The target is an MmpS family membrane protein: MYGVLDSEGKDSAKEPRVPTAEVTYEVTGTGAADITYQARGKTGKSITVDAAALPWRKTVEVPLGTEPLVSITLGEKGGQLRCALGIRGKHVQSATAAGKFGRATCSGELAAEEAR

The starting design is a 75-residue minibinder: MTREEILQIIEMSEDMMAFYSDLLKVYKRIFRILLPKVTSGESMEKLMSKKREILLGEGKYNMHKMMKEMMEAML

Here is the predicted structure of the unmutated complex.
Amino acid sequence: MYGVLDSEGKDSAKEPRVPTAEVTYEVTGTGAADITYQARGKTGKSITVDAAALPWRKTVEVPLGTEPLVSITLGEKGGQLRCALGIRGKHVQSATAAGKFGRATCSGELAAEEAR
Amino acid sequence: MTREEILQIIEMSEDMMAFYSDLLKVYKRIFRILLPKVTSGESMEKLMSKKREILLGEGKYNMHKMMKEMMEAML
């Protein structure tokens, strides 16, 4: 056990990390919902969720200088959906999709360098 | 531009291509559902609206593909 974990400080500077921001996608409402969103995780860059269970929420890290996106689409029977996008815990945008095959897209902007 | 900056733009372009590829699958499925159901000007307009969304998505995909190819040529 002792030799398995070296000092955590020794290896931390070997690979530069791309700066990221925490992005939260939320989808609420009624009806069958297809959700397509940009993700940064171990497994993929874009994910589609068919017939997502609502309410639906996903938090991901998104590289600065890119555009976080979530698109929602209703099925043939319609309904009403709302997407919401948050960046670093702050609400940025929401949009509503309604009716048969209704759609909406929520998007944001992550500047290459952060301005305060 | 540094090599690292070029590679980062390539990765971003691939991310955007993947997003529009997935979105287009959804819109094309809807188009296939709507097409045999056209019976009026209203249902034709719904079909054509979805076609316009598909064409826009294809344009976005191709724009990012061109950006990726341009960056790869700089390596």

The site spans target strands and their neighboring loops. The binder's first helix runs from target T66, R40 and K45, across L69, S71 and T73, to F101 and E76, while its second helix meets target R103. All structures and outcomes here are computed rather than measured, so real binding may differ.

## Round 1: Y27E and I30L

Is the Y27E and I30L variant a stronger or weaker binder than the starting design, our baseline? Far weaker, by prediction. Binder Y27 and I30 rest against target R103 and F101, respectively, but the variant cannot be placed reliably. Losing the aromatic ring may matter, though the two substitutions cannot be judged separately.

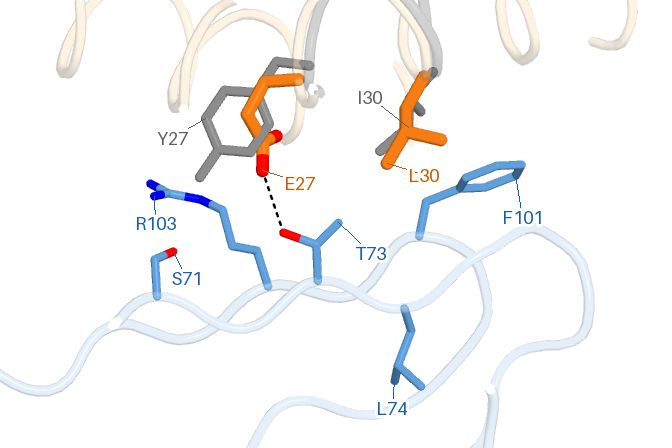
Y27E and I30L near target S71, F101 and R103, with old side chains gray, new ones orange and target residues blue. These views use one predicted model apiece and draw its polar contacts as dashes; only those that persist from model to model count as bonds in the text.

## Round 2: E4I and F19S

Are E4I and F19S harmful or helpful? Very harmful to predicted binding. Binder E4 has no lasting target contact, whereas F19 lies against target T36, Y37 and L69. The variant's placement is uncertain. Small, polar serine probably leaves that patch uncovered, although E4I may contribute.

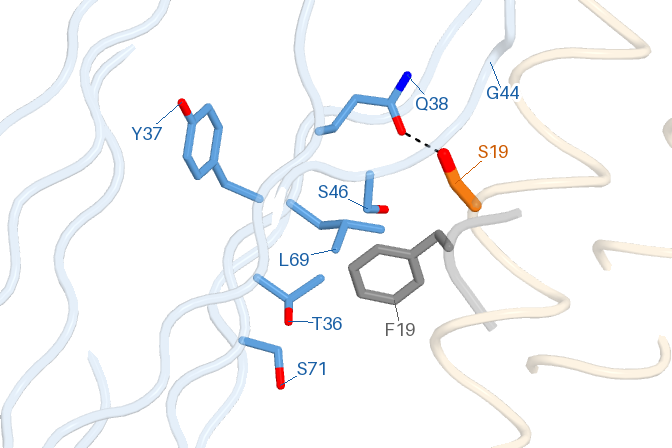
F19S near target T36, Y37 and L69.

## Round 3: M12D

Does M12D strengthen binding? Yes, it is predicted to. Methionine touches target T66; aspartate keeps that contact and adds a salt bridge to target R40, suggesting that negative charge suits this spot. M12D joins the baseline.

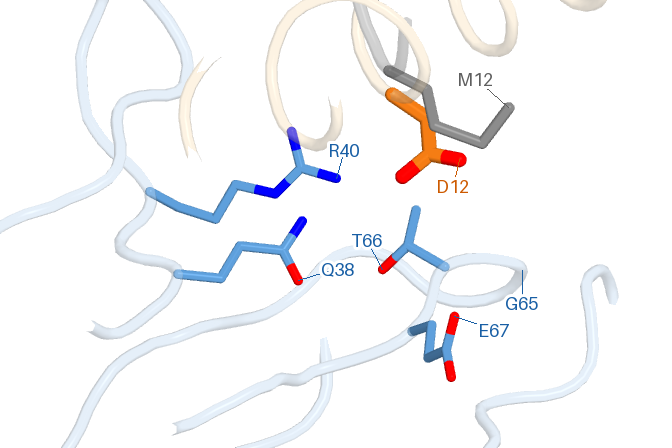
M12D near target R40 and T66.

## Round 4: Q8F

Is it true, as a colleague might suspect, that Q8F binds more poorly than the baseline? No, it is expected to bind more strongly. Glutamine leans on target R17, while phenylalanine settles against target V18, P63 and T66, plausibly burying nonpolar surface. Nearby gains include a salt bridge from binder E14 to target K45. Q8F is carried forward.

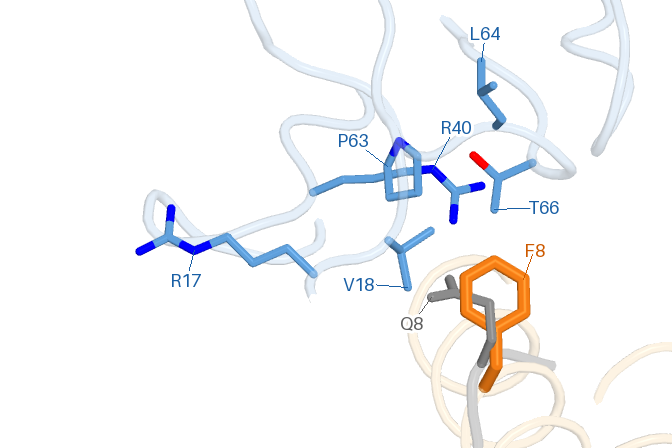
Q8F near target R17, V18, P63 and T66.

## Round 5: D12E

What consequence does D12E have? Predicted binding becomes weaker. Glutamate still touches target T66, but the bridge to target R40 disappears, as does binder E14's to target K45. Since the charge is unchanged, the longer side chain probably fits less well. D12 stays.

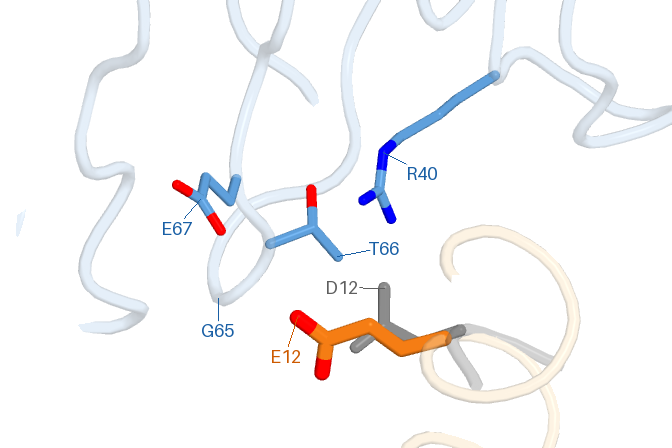
D12E near target R40 and T66.

## Round 6: F8N

Is the F8N variant stronger or weaker than the baseline? Much weaker, as modelled. Asparagine hydrogen-bonds to target R17 but gives up target V18, P63 and T66, and contacts elsewhere lapse. A polar bond seems a poor replacement for the ring's packing.

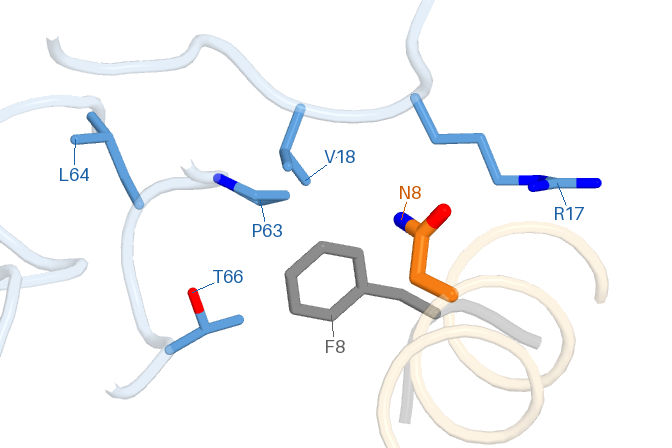
F8N near target R17, V18 and P63.

## Round 7: I30V

Is I30V harmful or helpful? Neither, the prediction suggests. Both side chains touch target F101, so the smaller one apparently suffices. Binder M16 loses target E67, and binder K50 its hydrogen bond to the target F101 backbone, without evident cost. The baseline keeps I30.

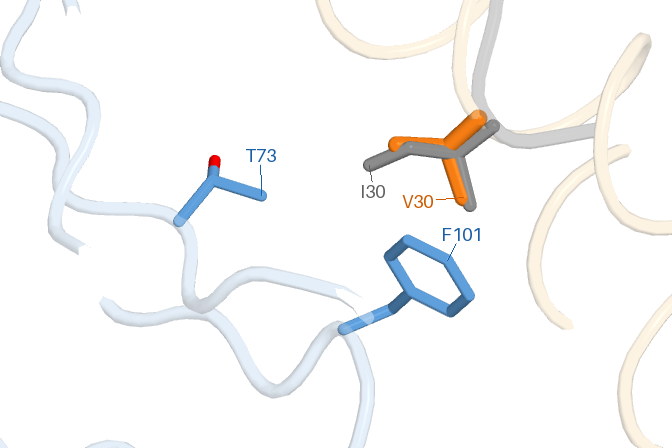
I30V near target T73 and F101.

## Round 8: D15T and L34F

Do D15T and L34F strengthen binding? No, computed binding gets far weaker. Binder D15 forms a salt bridge with target R40 and a backbone hydrogen bond with target Q38; threonine merely touches them. Binder E14's bridge to target K45 also goes, while position 34 still meets target F101. Lost charge pairing is the likelier cause, but neither substitution is tested alone.

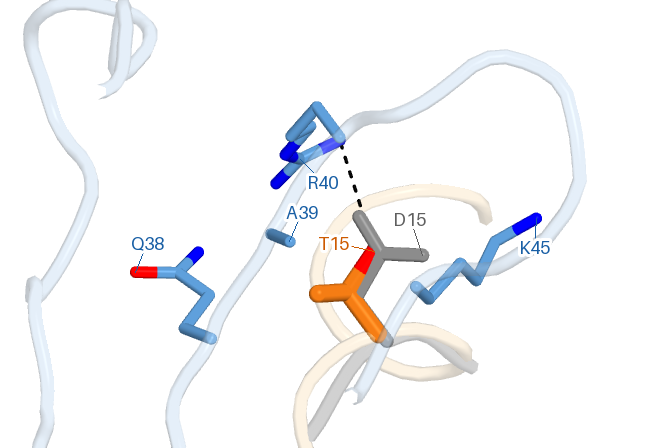
D15T near target Q38, R40 and K45.

## Round 9: F8D and D12I

Is it true that F8D with D12I binds more poorly than the baseline? Yes, far more poorly in the prediction. Binder D8 pairs with target R17, keeping only V18 of the ring's partners. Binder I12 covers target V18, P63 and T66 but cannot bridge to R40. Apparently the acidic and hydrophobic positions cannot trade places.

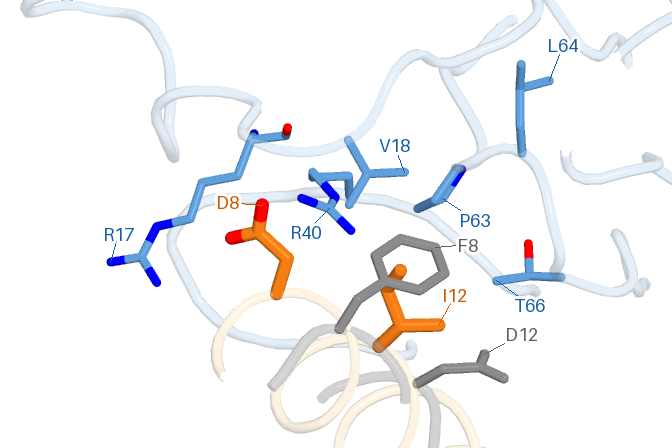
F8D and D12I near target R17, V18, R40 and P63.

## Round 10: F8E

What does F8E do to binding? It is predicted to weaken it greatly. Glutamate gains a salt bridge to target R17 and abandons target V18, P63 and T66. As with asparagine, engaging the arginine seems not to repay the lost nonpolar contact.

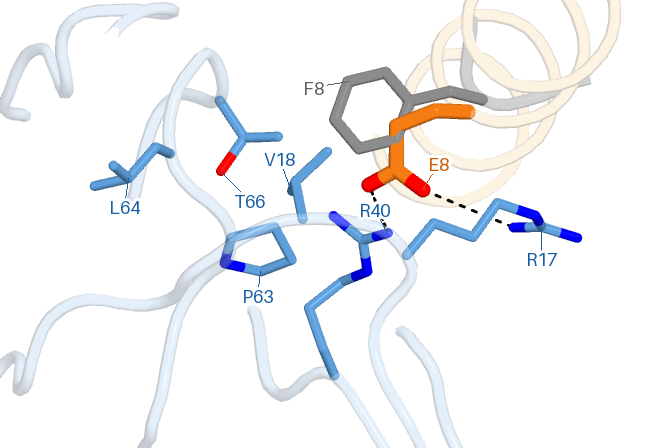
F8E near target R17, V18, P63 and T66.

## Round 11: D12Q and E53D

Is the D12Q and E53D variant stronger or weaker than the baseline? Weaker, by prediction. Neutral glutamine keeps target T66 but loses the bridge to target R40, and neighboring binder residues shed contacts. Either acid at binder position 53 pairs with target R103, so suspicion falls on D12Q, without proof.

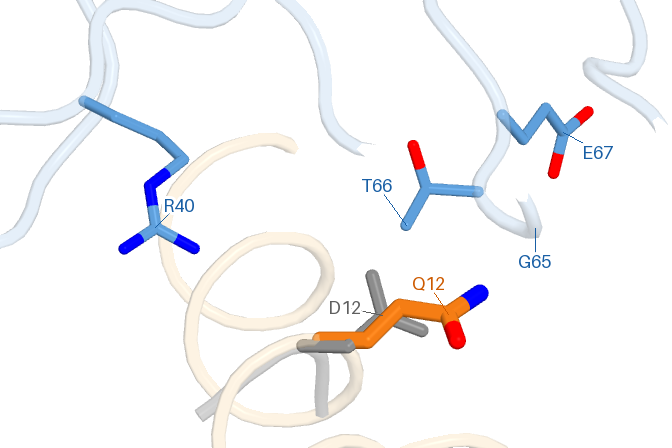
D12Q near target R40 and T66.

## Round 12: D12Y

Is D12Y harmful or helpful? Very harmful to modelled binding. Tyrosine touches target T66 and hydrogen-bonds to the target E67 backbone, but forfeits the bridge to R40. Binder D15 and M16 also lose contacts, so bulk may compound the missing charge.

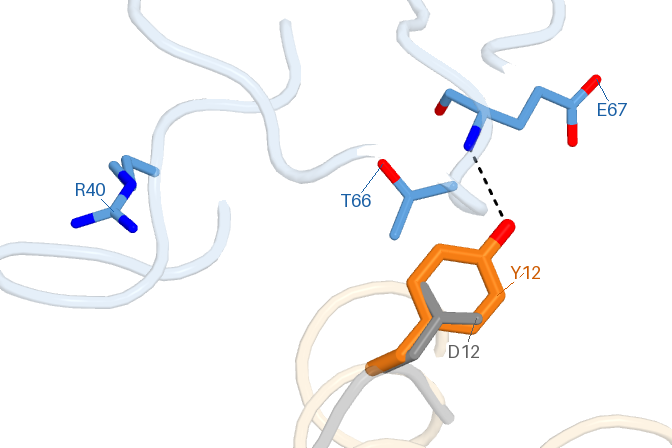
D12Y near target R40, T66 and E67.

## Round 13: K37R

Does K37R strengthen binding? No, predicted binding stays about the same. Lysine and arginine each form a salt bridge with target E76, so either positive side chain seems to serve. K37 remains.

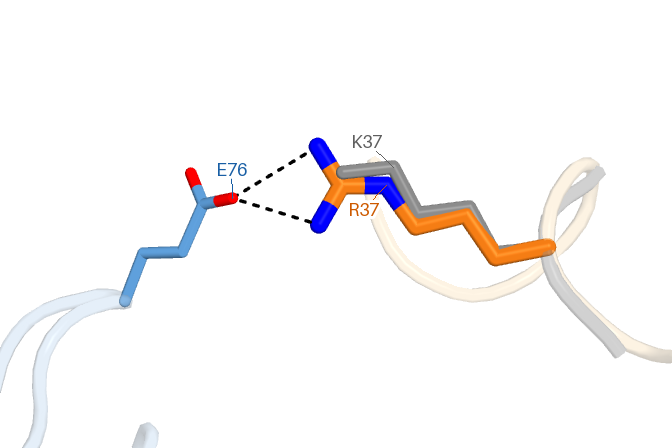
K37R near target E76, with the old binder laid onto the new pose.

## Round 14: K46I and K50I

Would a colleague be justified in expecting poorer binding from K46I and K50I? No, the variant is predicted to bind more strongly. Binder K46 only grazes target K100, and binder K50 hydrogen-bonds to the target F101 backbone. Now I46 rests on target F101 and I50 on target R103, to which binder S49 gains a hydrogen bond.

This second-helix packing seems to outweigh the losses, which include binder E14's bridge to target K45 and binder I33's contact with target F101. Both substitutions enter the baseline, their separate shares unknown.

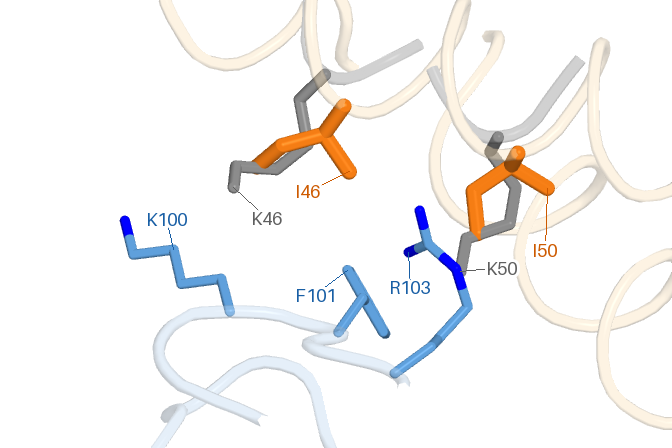
K46I and K50I near target K100, F101 and R103.

## Round 15: D12Q and E45K

What consequence do D12Q and E45K have? Computed binding becomes much weaker. Glutamine again keeps target T66 without bridging to R40, and binder A18 loses target K45. Binder position 45 has no persistent target contact before or after, so the contacts do not explain why this drop exceeds round 11's.

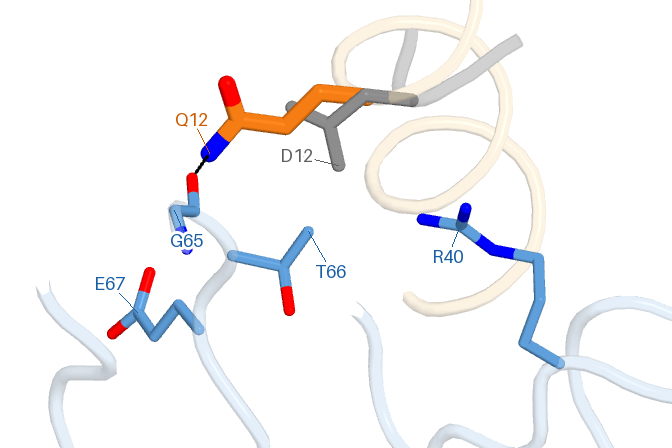
D12Q near target R40, T66 and E67.

## Round 16: E53D

Is the E53D variant stronger or weaker than the baseline? Neither; it is predicted to be about on par. Here glutamate lies against target R103, while aspartate forms a salt bridge with it, to no clear benefit. This supports blaming D12Q in round 11, although the baseline has since changed. E53 stays.

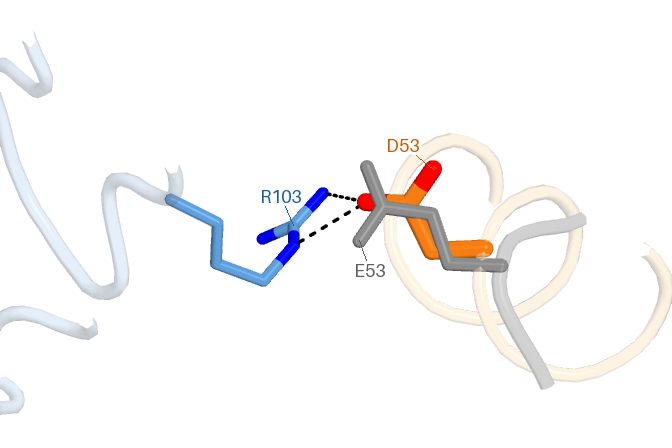
E53D near target R103.

## What the predictions favor

The best design carries Q8F, M12D, K46I and K50I, and is predicted to bind far better than the start: MTREEILFIIEDSEDMMAFYSDLLKVYKRIFRILLPKVTSGESMEILMSIKREILLGEGKYNMHKMMKEMMEAML

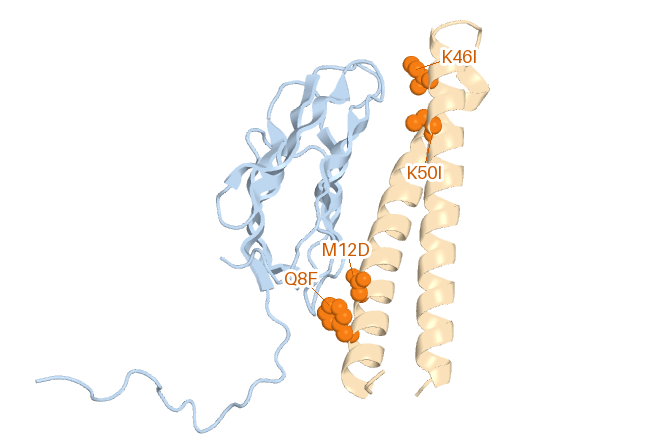
The final complex, with the target pale blue, the binder pale orange and the side chains that differ from the start as orange spheres.

At one end of the site, the predictions favor phenylalanine at binder position 8, against target V18, P63 and T66, and aspartate at 12, paired with target R40. Paired substitutions suggest, less firmly, keeping an acid at binder position 15 beside target R40 and K45, and aromatic rings at 19 and 27 over the target's strands.

At the other end, they favor hydrophobic side chains at binder positions 30, 46 and 50, around target F101 and R103. There is some latitude: valine serves at 30, either lysine or arginine at 37, and either acid at 53.

They disfavor polar or acidic residues at binder position 8, even those that bond to target R17, and longer or uncharged residues at 12. A new salt bridge or hydrogen bond should always be weighed against the contact it replaces.